Engineer: The starting design is an 84-residue minibinder against a pyridoxamine 5'-phosphate oxidase N-terminal domain-containing protein from Chitinophaga.

Target: MTRKDLCAYLQSQSLAVVASINSVGAPQSAVVGIAVSNDMEIIFDTVDSSRKYANLMSDPRVALVIGWDNEVSVQLEGTARLLPPGEPDPLKEVYYGVFPEGRERTATWKGLVHFAITPHWVRYSDFKDQHNPVHEWDWK

Binder: SAFDFSLLDVFLLDDSSPENAKKVAKIGMQAATAMANNGYSKEDAKQLRKASKALKRAAEKKNDKDVKYGYSEVKHFLLFFFND

In silico complex, binder last:
């Protein structure tokens, strides 16, 4: 399995579980809608009143689980950054390509924000593959 | 409790058929009522209800583009407020 194959798989997924760290170091998780760029940036939107917003603004470390169907699972670790609100961004356009309603939502909903996640470690596991079930990358 | 809907039903409905869109619209309207009664922003509850009604109308008309658009919108609202 190549890096290109992994990227295409992730681009076929629409949901992830995102784990973040609160102010006392405790983990919290939530489901988000995702889009994945050709450079493996992972984009989601949320509201600035959410726990995940406060967590990621304080500590940008993130873990994701992406895809859990057909005995396949992707684990990803990386760092999140806030995409500046009210500004054009190619990564916001990647997100709107997957979720077209997200463009209007961004324009009309006060407090809607986008995060981009840059991965540094990824594991792809296919539990149907008896020979090479696990693939790992240090993503730099 | 004011909450009488299940987010699990939202996640188990994995396509935007008109039938599934009607179910998600019903959940969205119930969630908007629950938000209004439990200290959420009245504006956020109003927007969820508006999106849910629009999805219901799109499903009744079987307008596939509007159903896909509204289905994703209502699911994102539900994720923002009930899966955090």
């Amino acid at each position: 399995m190549t890096r290109k194959d992994l990227c295409a798989y992730l681009q076929s997924q629409s949901l992830a579980v995102v784990a973040s760290i609160n102010s006392v170091g405790a983990p919290q998780s939530a489901v988000v809608g995702i889009a994945v760029s050709n450079d493996m940036e992972i984009i989601f939107d949320t509201v600035d009143s959410s726990r995940k917003y406060a967590n990621l603004m304080s500590d940008p470390r993130v873990a994701l689980v992406i895809g859990w169907d057909n005995e396949v699972s992707v684990q990803l670790e990386g760092t999140a950054r806030l995409l500046p609100p009210g500004e054009p961004d190619p990564l916001k356009e990647v997100y709107y390509g997957v979720f077209p309603e997200g463009r209007e939502r961004t324009a009309t909903w006060k407090g809607l924000v986008h995060f981009a996640i840059t991965p540094h470690w990824v594991r792809y596991s296919d539990f149907k593959d008896q020979h090479n079930p696990v693939h790992e990358w240090d993503w730099k | 409790s004011a909450f009488d809907f299940s987010l699990l039903d939202v996640f188990l409905l994995d396509d935007s058929s008109p039938e599934n869109a009607k179910k998600v619209a019903k959940i969205g309207m119930q969630a908007a009522t629950a938000m209004a009664n439990n200290g959420y922003s009245k504006e956020d509850a109003k927007q969820l209800r508006k999106a849910s009604k629009a999805l219901k109308r799109a499903a009744e008309k079987k307008n596939d583009k509007d159903v896909k658009y509204g289905y994703s919108e209502v699911k994102h609202f539900l994720l923002f407020f009930f899966n955090d």

How does it sit?

Analyst: Mostly on its fourth helix, which runs from target E101 past W109 and V47, ending in a tail beside R51 and K52. Every structure and outcome here is computed, not measured.

Engineer: The first round mutates the binder with E73→F, F81→H and D84→N. E73 touches target E101, F81 touches W109, and D84 hydrogen-bonds to R51 and salt-bridges K52.

Analyst: Predicted affinity is about unchanged, so the parent stays. F73 adds target R105 and W109, while H81 loses steady contact and N84 keeps only S50. Gains and losses may cancel.

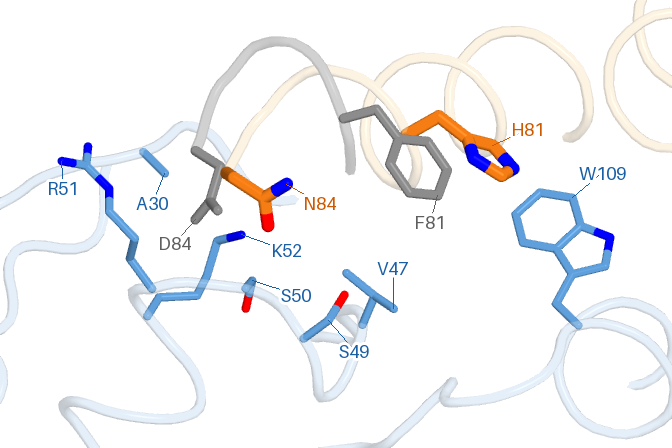
D84→N and F81→H near target R51, K52 and W109, with old side chains gray, new ones orange and target residues blue. Dashes in these pictures mark polar contacts in a single prediction; the discussion ignores those that don't recur across predictions.

Engineer: What about F11→L with H76→S? F11, in the first helix, rests on target V31; H76 hydrogen-bonds to Y95 and lies against F99 and R105.

Analyst: The modelled interaction gets weaker, with no reliable placement of the binder. Both side chains shrink, and serine probably cannot reach Y95.

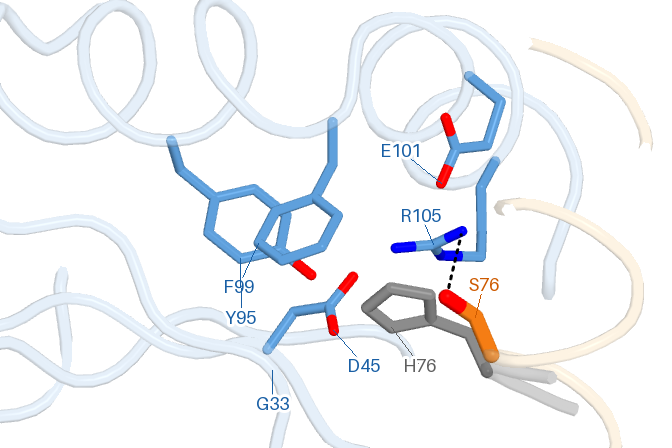
H76→S near target Y95, F99 and R105.

Engineer: Then F11→M, S72→E and D84→K? These residues meet target V31, E101 and K52 respectively, S72 through a hydrogen bond.

Analyst: Inferior by the score, and the pose is uncertain. Charge repulsion is plausible: glutamate would face target E101, and lysine R51 and K52.

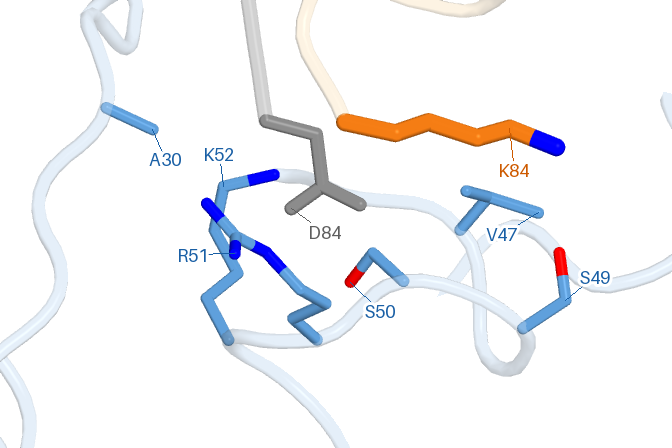
D84→K near target R51 and K52.

Engineer: Y69→N and H76→Y change the hydrogen-bond partners of target E104 and Y95. What happens?

Analyst: Predicted affinity is lower, without a trustworthy pose. Asparagine may be too short for target E104, or tyrosine too large for the histidine's place.

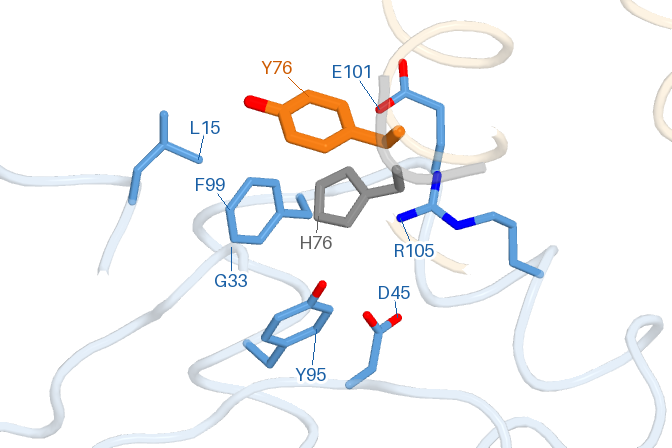
H76→Y near target Y95, F99 and R105.

Engineer: Next come F11→Y, F80→L and D84→N. F11 touches target V31, F80 nestles among D45, T46, V47, R105, W109 and L112, and D84 pairs with K52.

Analyst: This gives a weaker modelled interaction and no dependable pose. D84→N also appears in the neutral first round, which casts some suspicion on the other two.

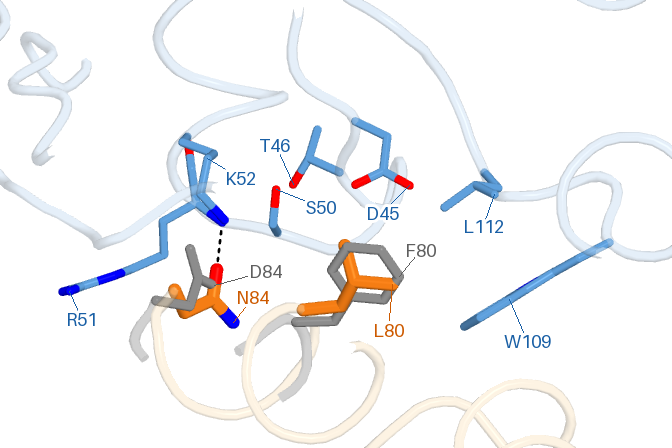
F80→L and D84→N near target D45, K52 and W109.

Engineer: And K62→Y with E73→F? K62, in the third helix, has no steady target contact; E73 lies against target E101.

Analyst: Predicted affinity is higher, and this becomes the parent. F73 packs against target E101, E104, R105 and W109, while Y62 stays off the interface. Replacing an acid beside acids with a packing ring probably helps, though neither mutation is tested alone.

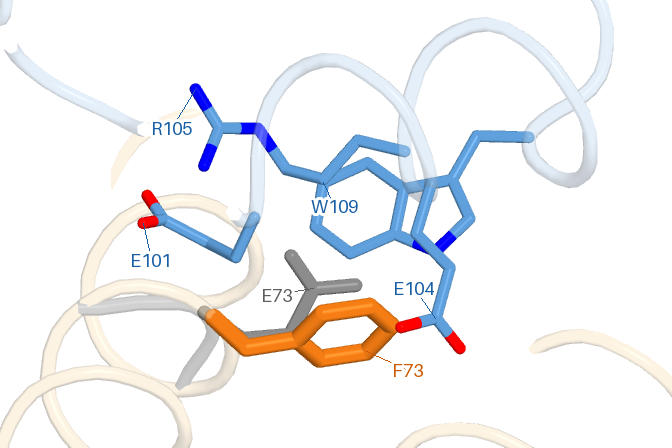
E73→F near target E101, E104, R105 and W109.

Engineer: How about L78→F and F80→D? L78 makes no lasting target contact, whereas F80 touches target D45, T46, V47, W109 and L112.

Analyst: They are level by the score, so neither is kept. D80 touches target W109 and sits near like-charged D45; F78 stays clear. Binder F81 picks up V47 and W109, perhaps compensating for the lost ring.

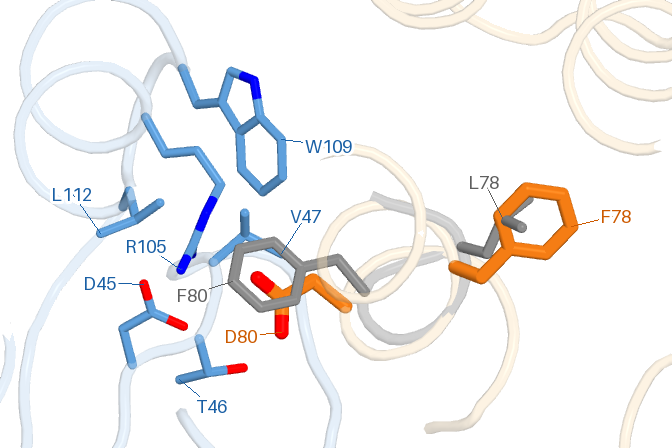
F80→D and L78→F, with target D45, V47 and W109.

Engineer: Now L12→D, L13→F and K75→P. All three only graze target L15, with L12 also brushing V31 and W68.

Analyst: The modelled interaction gets much weaker, and no pose is convincing. Proline inside the main binding helix could disrupt it, as could aspartate in place of a first-helix leucine.

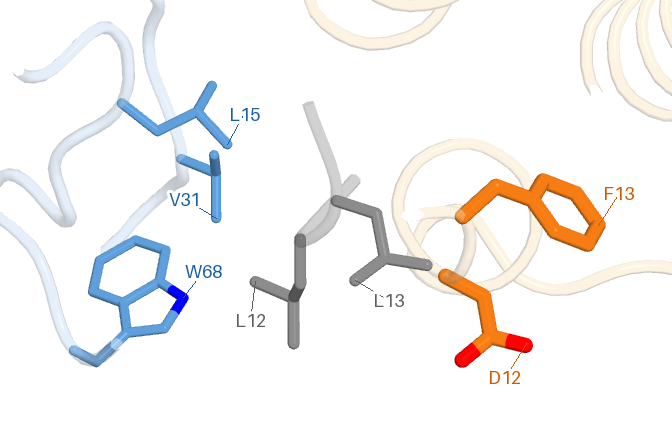
L12→D and L13→F near target L15, V31 and W68, with the variant laid onto the parent's pose.

Engineer: What of D66→E and F81→Y? Neither fourth-helix residue steadily touches the target in this parent.

Analyst: The pair is inferior by the score, with an uncertain pose. The contacts don't explain why.

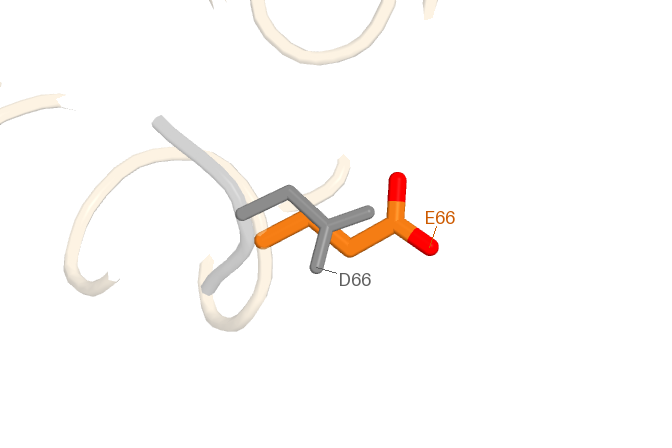
D66→E, with no target residue close enough to draw.

Engineer: Take S52→Y, F80→D and F81→Y. Binder S52, in the third helix, and F81 lack steady contacts; F80 still fills the patch around target T46 and V47.

Analyst: Predicted affinity is much higher, making this the parent. D80 hydrogen-bonds to target T46 and salt-bridges K52, despite nearby D45. Y81 covers V47 and W109, and binder T33 gains a hydrogen bond to W109. Binder N83 lets go of V31, and Y52 stays off the target. Neither D80 nor Y81 brings a gain in its earlier pairing, so they may cooperate, or depend on Y52.

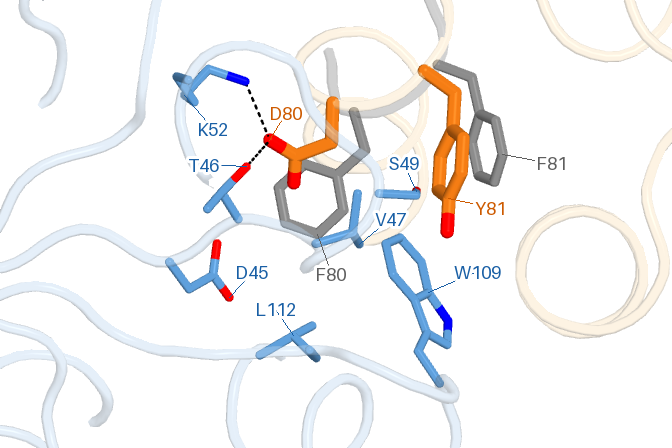
F80→D and F81→Y near target T46, V47, K52 and W109.

Engineer: Then H76→G with D84→N, at the residues bonded to target Y95 and K52?

Analyst: The modelled interaction weakens. G76 only skims target R105 and W109, and N84 keeps a backbone bond to R51 but no salt bridge. Binder S72 also loses its bond to E101. Glycine likely leaves a gap and loosens the helix.

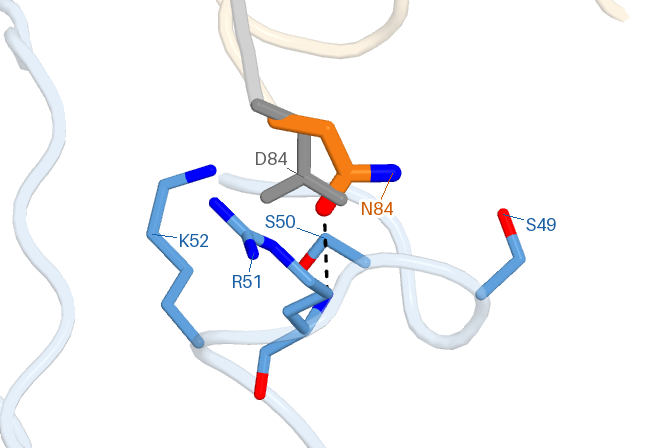
D84→N near target S50, R51 and K52.

Engineer: What about F73→R, L79→F and D84→Q? F73 spans target E101 to W109, L79 rests on V31, and D84 holds R51 and K52.

Analyst: Far inferior by the score, with no credible pose. Arginine might be repelled by target R105, phenylalanine might crowd V31, and glutamine lacks the charge for K52.

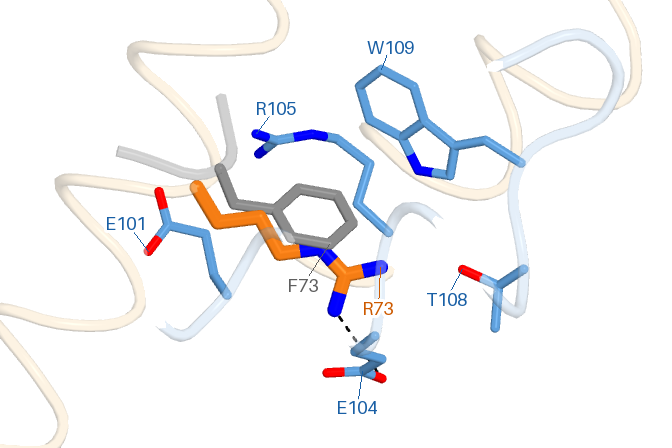
F73→R near target E101, E104, R105 and W109.

Engineer: Consider F73→Q, D80→F and Y81→L. F73 and Y81 both touch target W109, and D80 bonds to T46 and K52.

Analyst: Predicted affinity falls sharply. Q73 hydrogen-bonds to target E101 and R105, and L81 touches T46, V47 and W109. F80, however, lands on L15 and V31 through G33, away from its original patch. The binder appears to shift, and the new bonds evidently don't compensate.

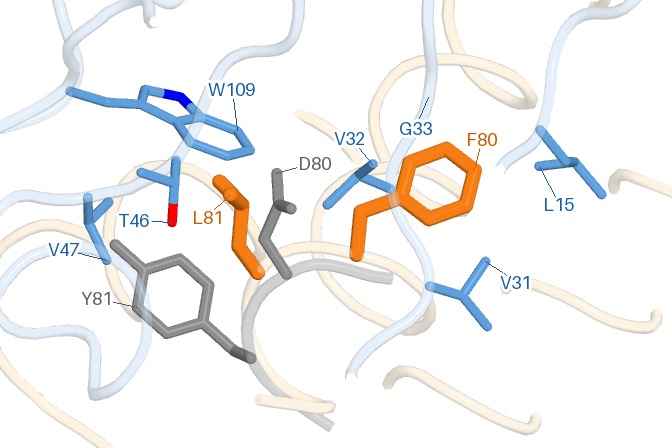
D80→F and Y81→L with target L15, V31, V47 and W109, the old binder laid onto the new pose.

Engineer: And A32→I with L79→K? Binder A32, in the second helix, grazes target W109; L79 sits on V31.

Analyst: A much weaker modelled interaction follows. I32 packs against target W109, but binder T33 loses its hydrogen bond there. K79 lies on target V31 and V32. Crowding at the tryptophan or a charge against valines could be responsible.

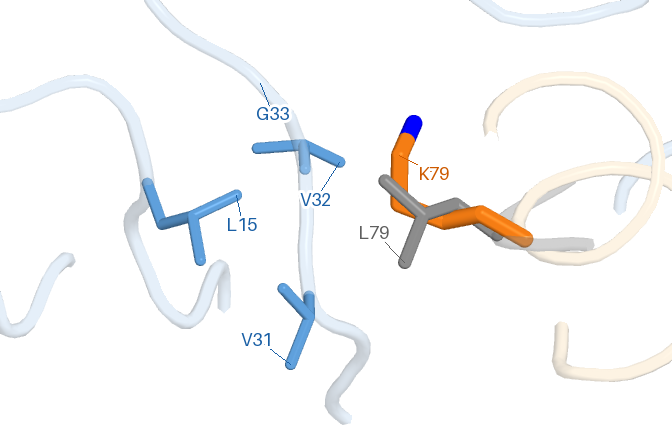
L79→K near target V31 and V32.

Engineer: How do F73→L, D80→I and N83→L fare? F73 covers target E101, E104, R105 and W109, D80 bonds to T46 and K52, and N83 brushes A30.

Analyst: Predicted affinity holds roughly steady, and the parent stays. L73 keeps target E101 and W109, I80 packs against T46 and V47, and L83 still only brushes A30. Nonpolar packing can apparently substitute for D80's bonds.

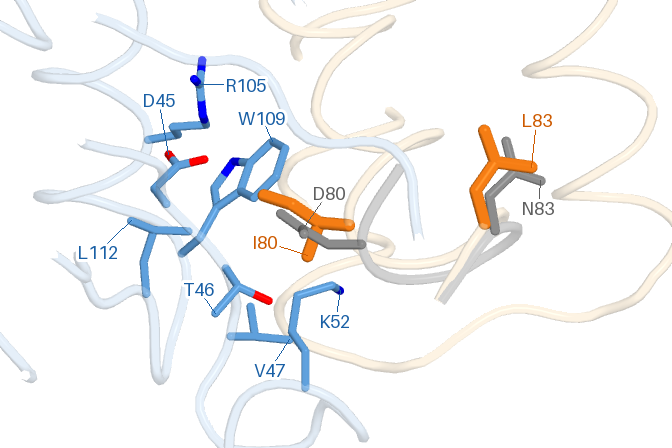
D80→I and N83→L, with target T46, V47 and K52.

Engineer: Now Y69→F, F77→M and D80→E. Y69 hydrogen-bonds to target E104, F77 leans on W109, and D80 engages T46 and K52.

Analyst: The variant is inferior by the score. F69 keeps its packing but loses the hydrogen bond. M77 still touches target W109, and E80 retains both partners while adding a bond to V47's backbone. The missing hydroxyl or lost ring may matter, though glutamate's length could too.

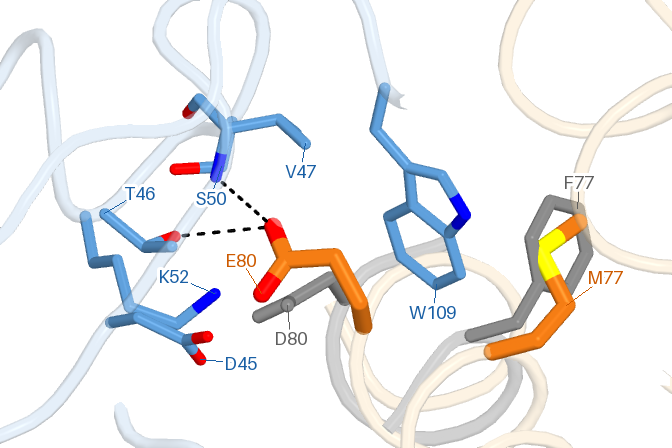
D80→E and F77→M near target T46, V47, K52 and W109.

Engineer: What about S72→N and D84→H? S72 hydrogen-bonds to target E101, and D84 ties down R51 and K52.

Analyst: Predicted affinity is far lower. N72 touches target E101 without bonding, and H84 has no steady contact. Loosening both ends of the interface is the likely cost.

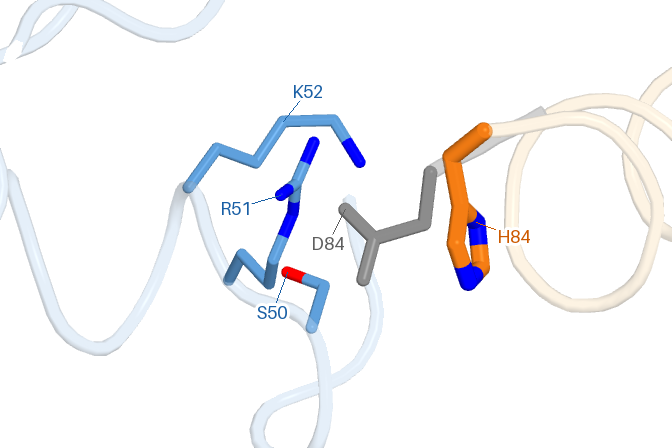
D84→H near target S50, R51 and K52.

Engineer: Which design comes out best?

Analyst: The one carrying S52→Y, K62→Y, E73→F, F80→D and F81→Y. Its predicted affinity is much higher than the starting design's, and its modelled interface is confident.

Final sequence: SAFDFSLLDVFLLDDSSPENAKKVAKIGMQAATAMANNGYSKEDAKQLRKAYKALKRAAEKYNDKDVKYGYSFVKHFLLDYFND

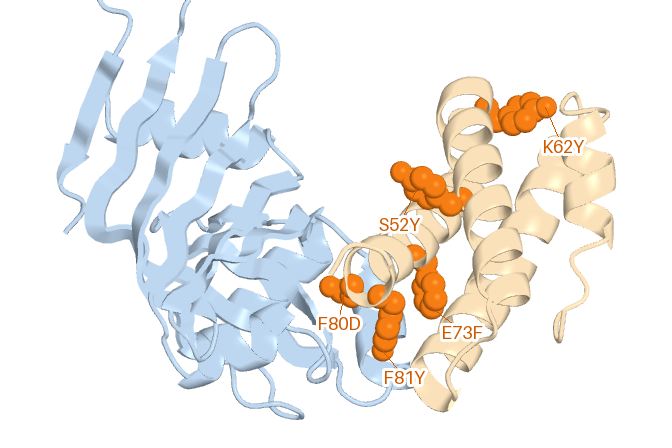
The final complex, target pale blue and binder pale orange, with mutated side chains as orange spheres.

Engineer: So what does this target want?

Analyst: The predictions favor surrounding target W109 with nonpolar side chains at binder 73, 77 and 81, aromatic in the best design, plus a hydrogen bond from T33. They favor keeping binder Y69, S72 and H76 for hydrogen bonds to target E104, E101 and Y95, leucine at 79 against V31, and aspartate at 84 beside R51 and K52. Alongside Y81, position 80 accepts aspartate or isoleucine against target T46 and V47.

They disfavor proline or glycine in the binding helix, lysine against the target's valines, and like charges at binder 72 or 84. Because mutations always come in groups, each single-position preference remains an inference.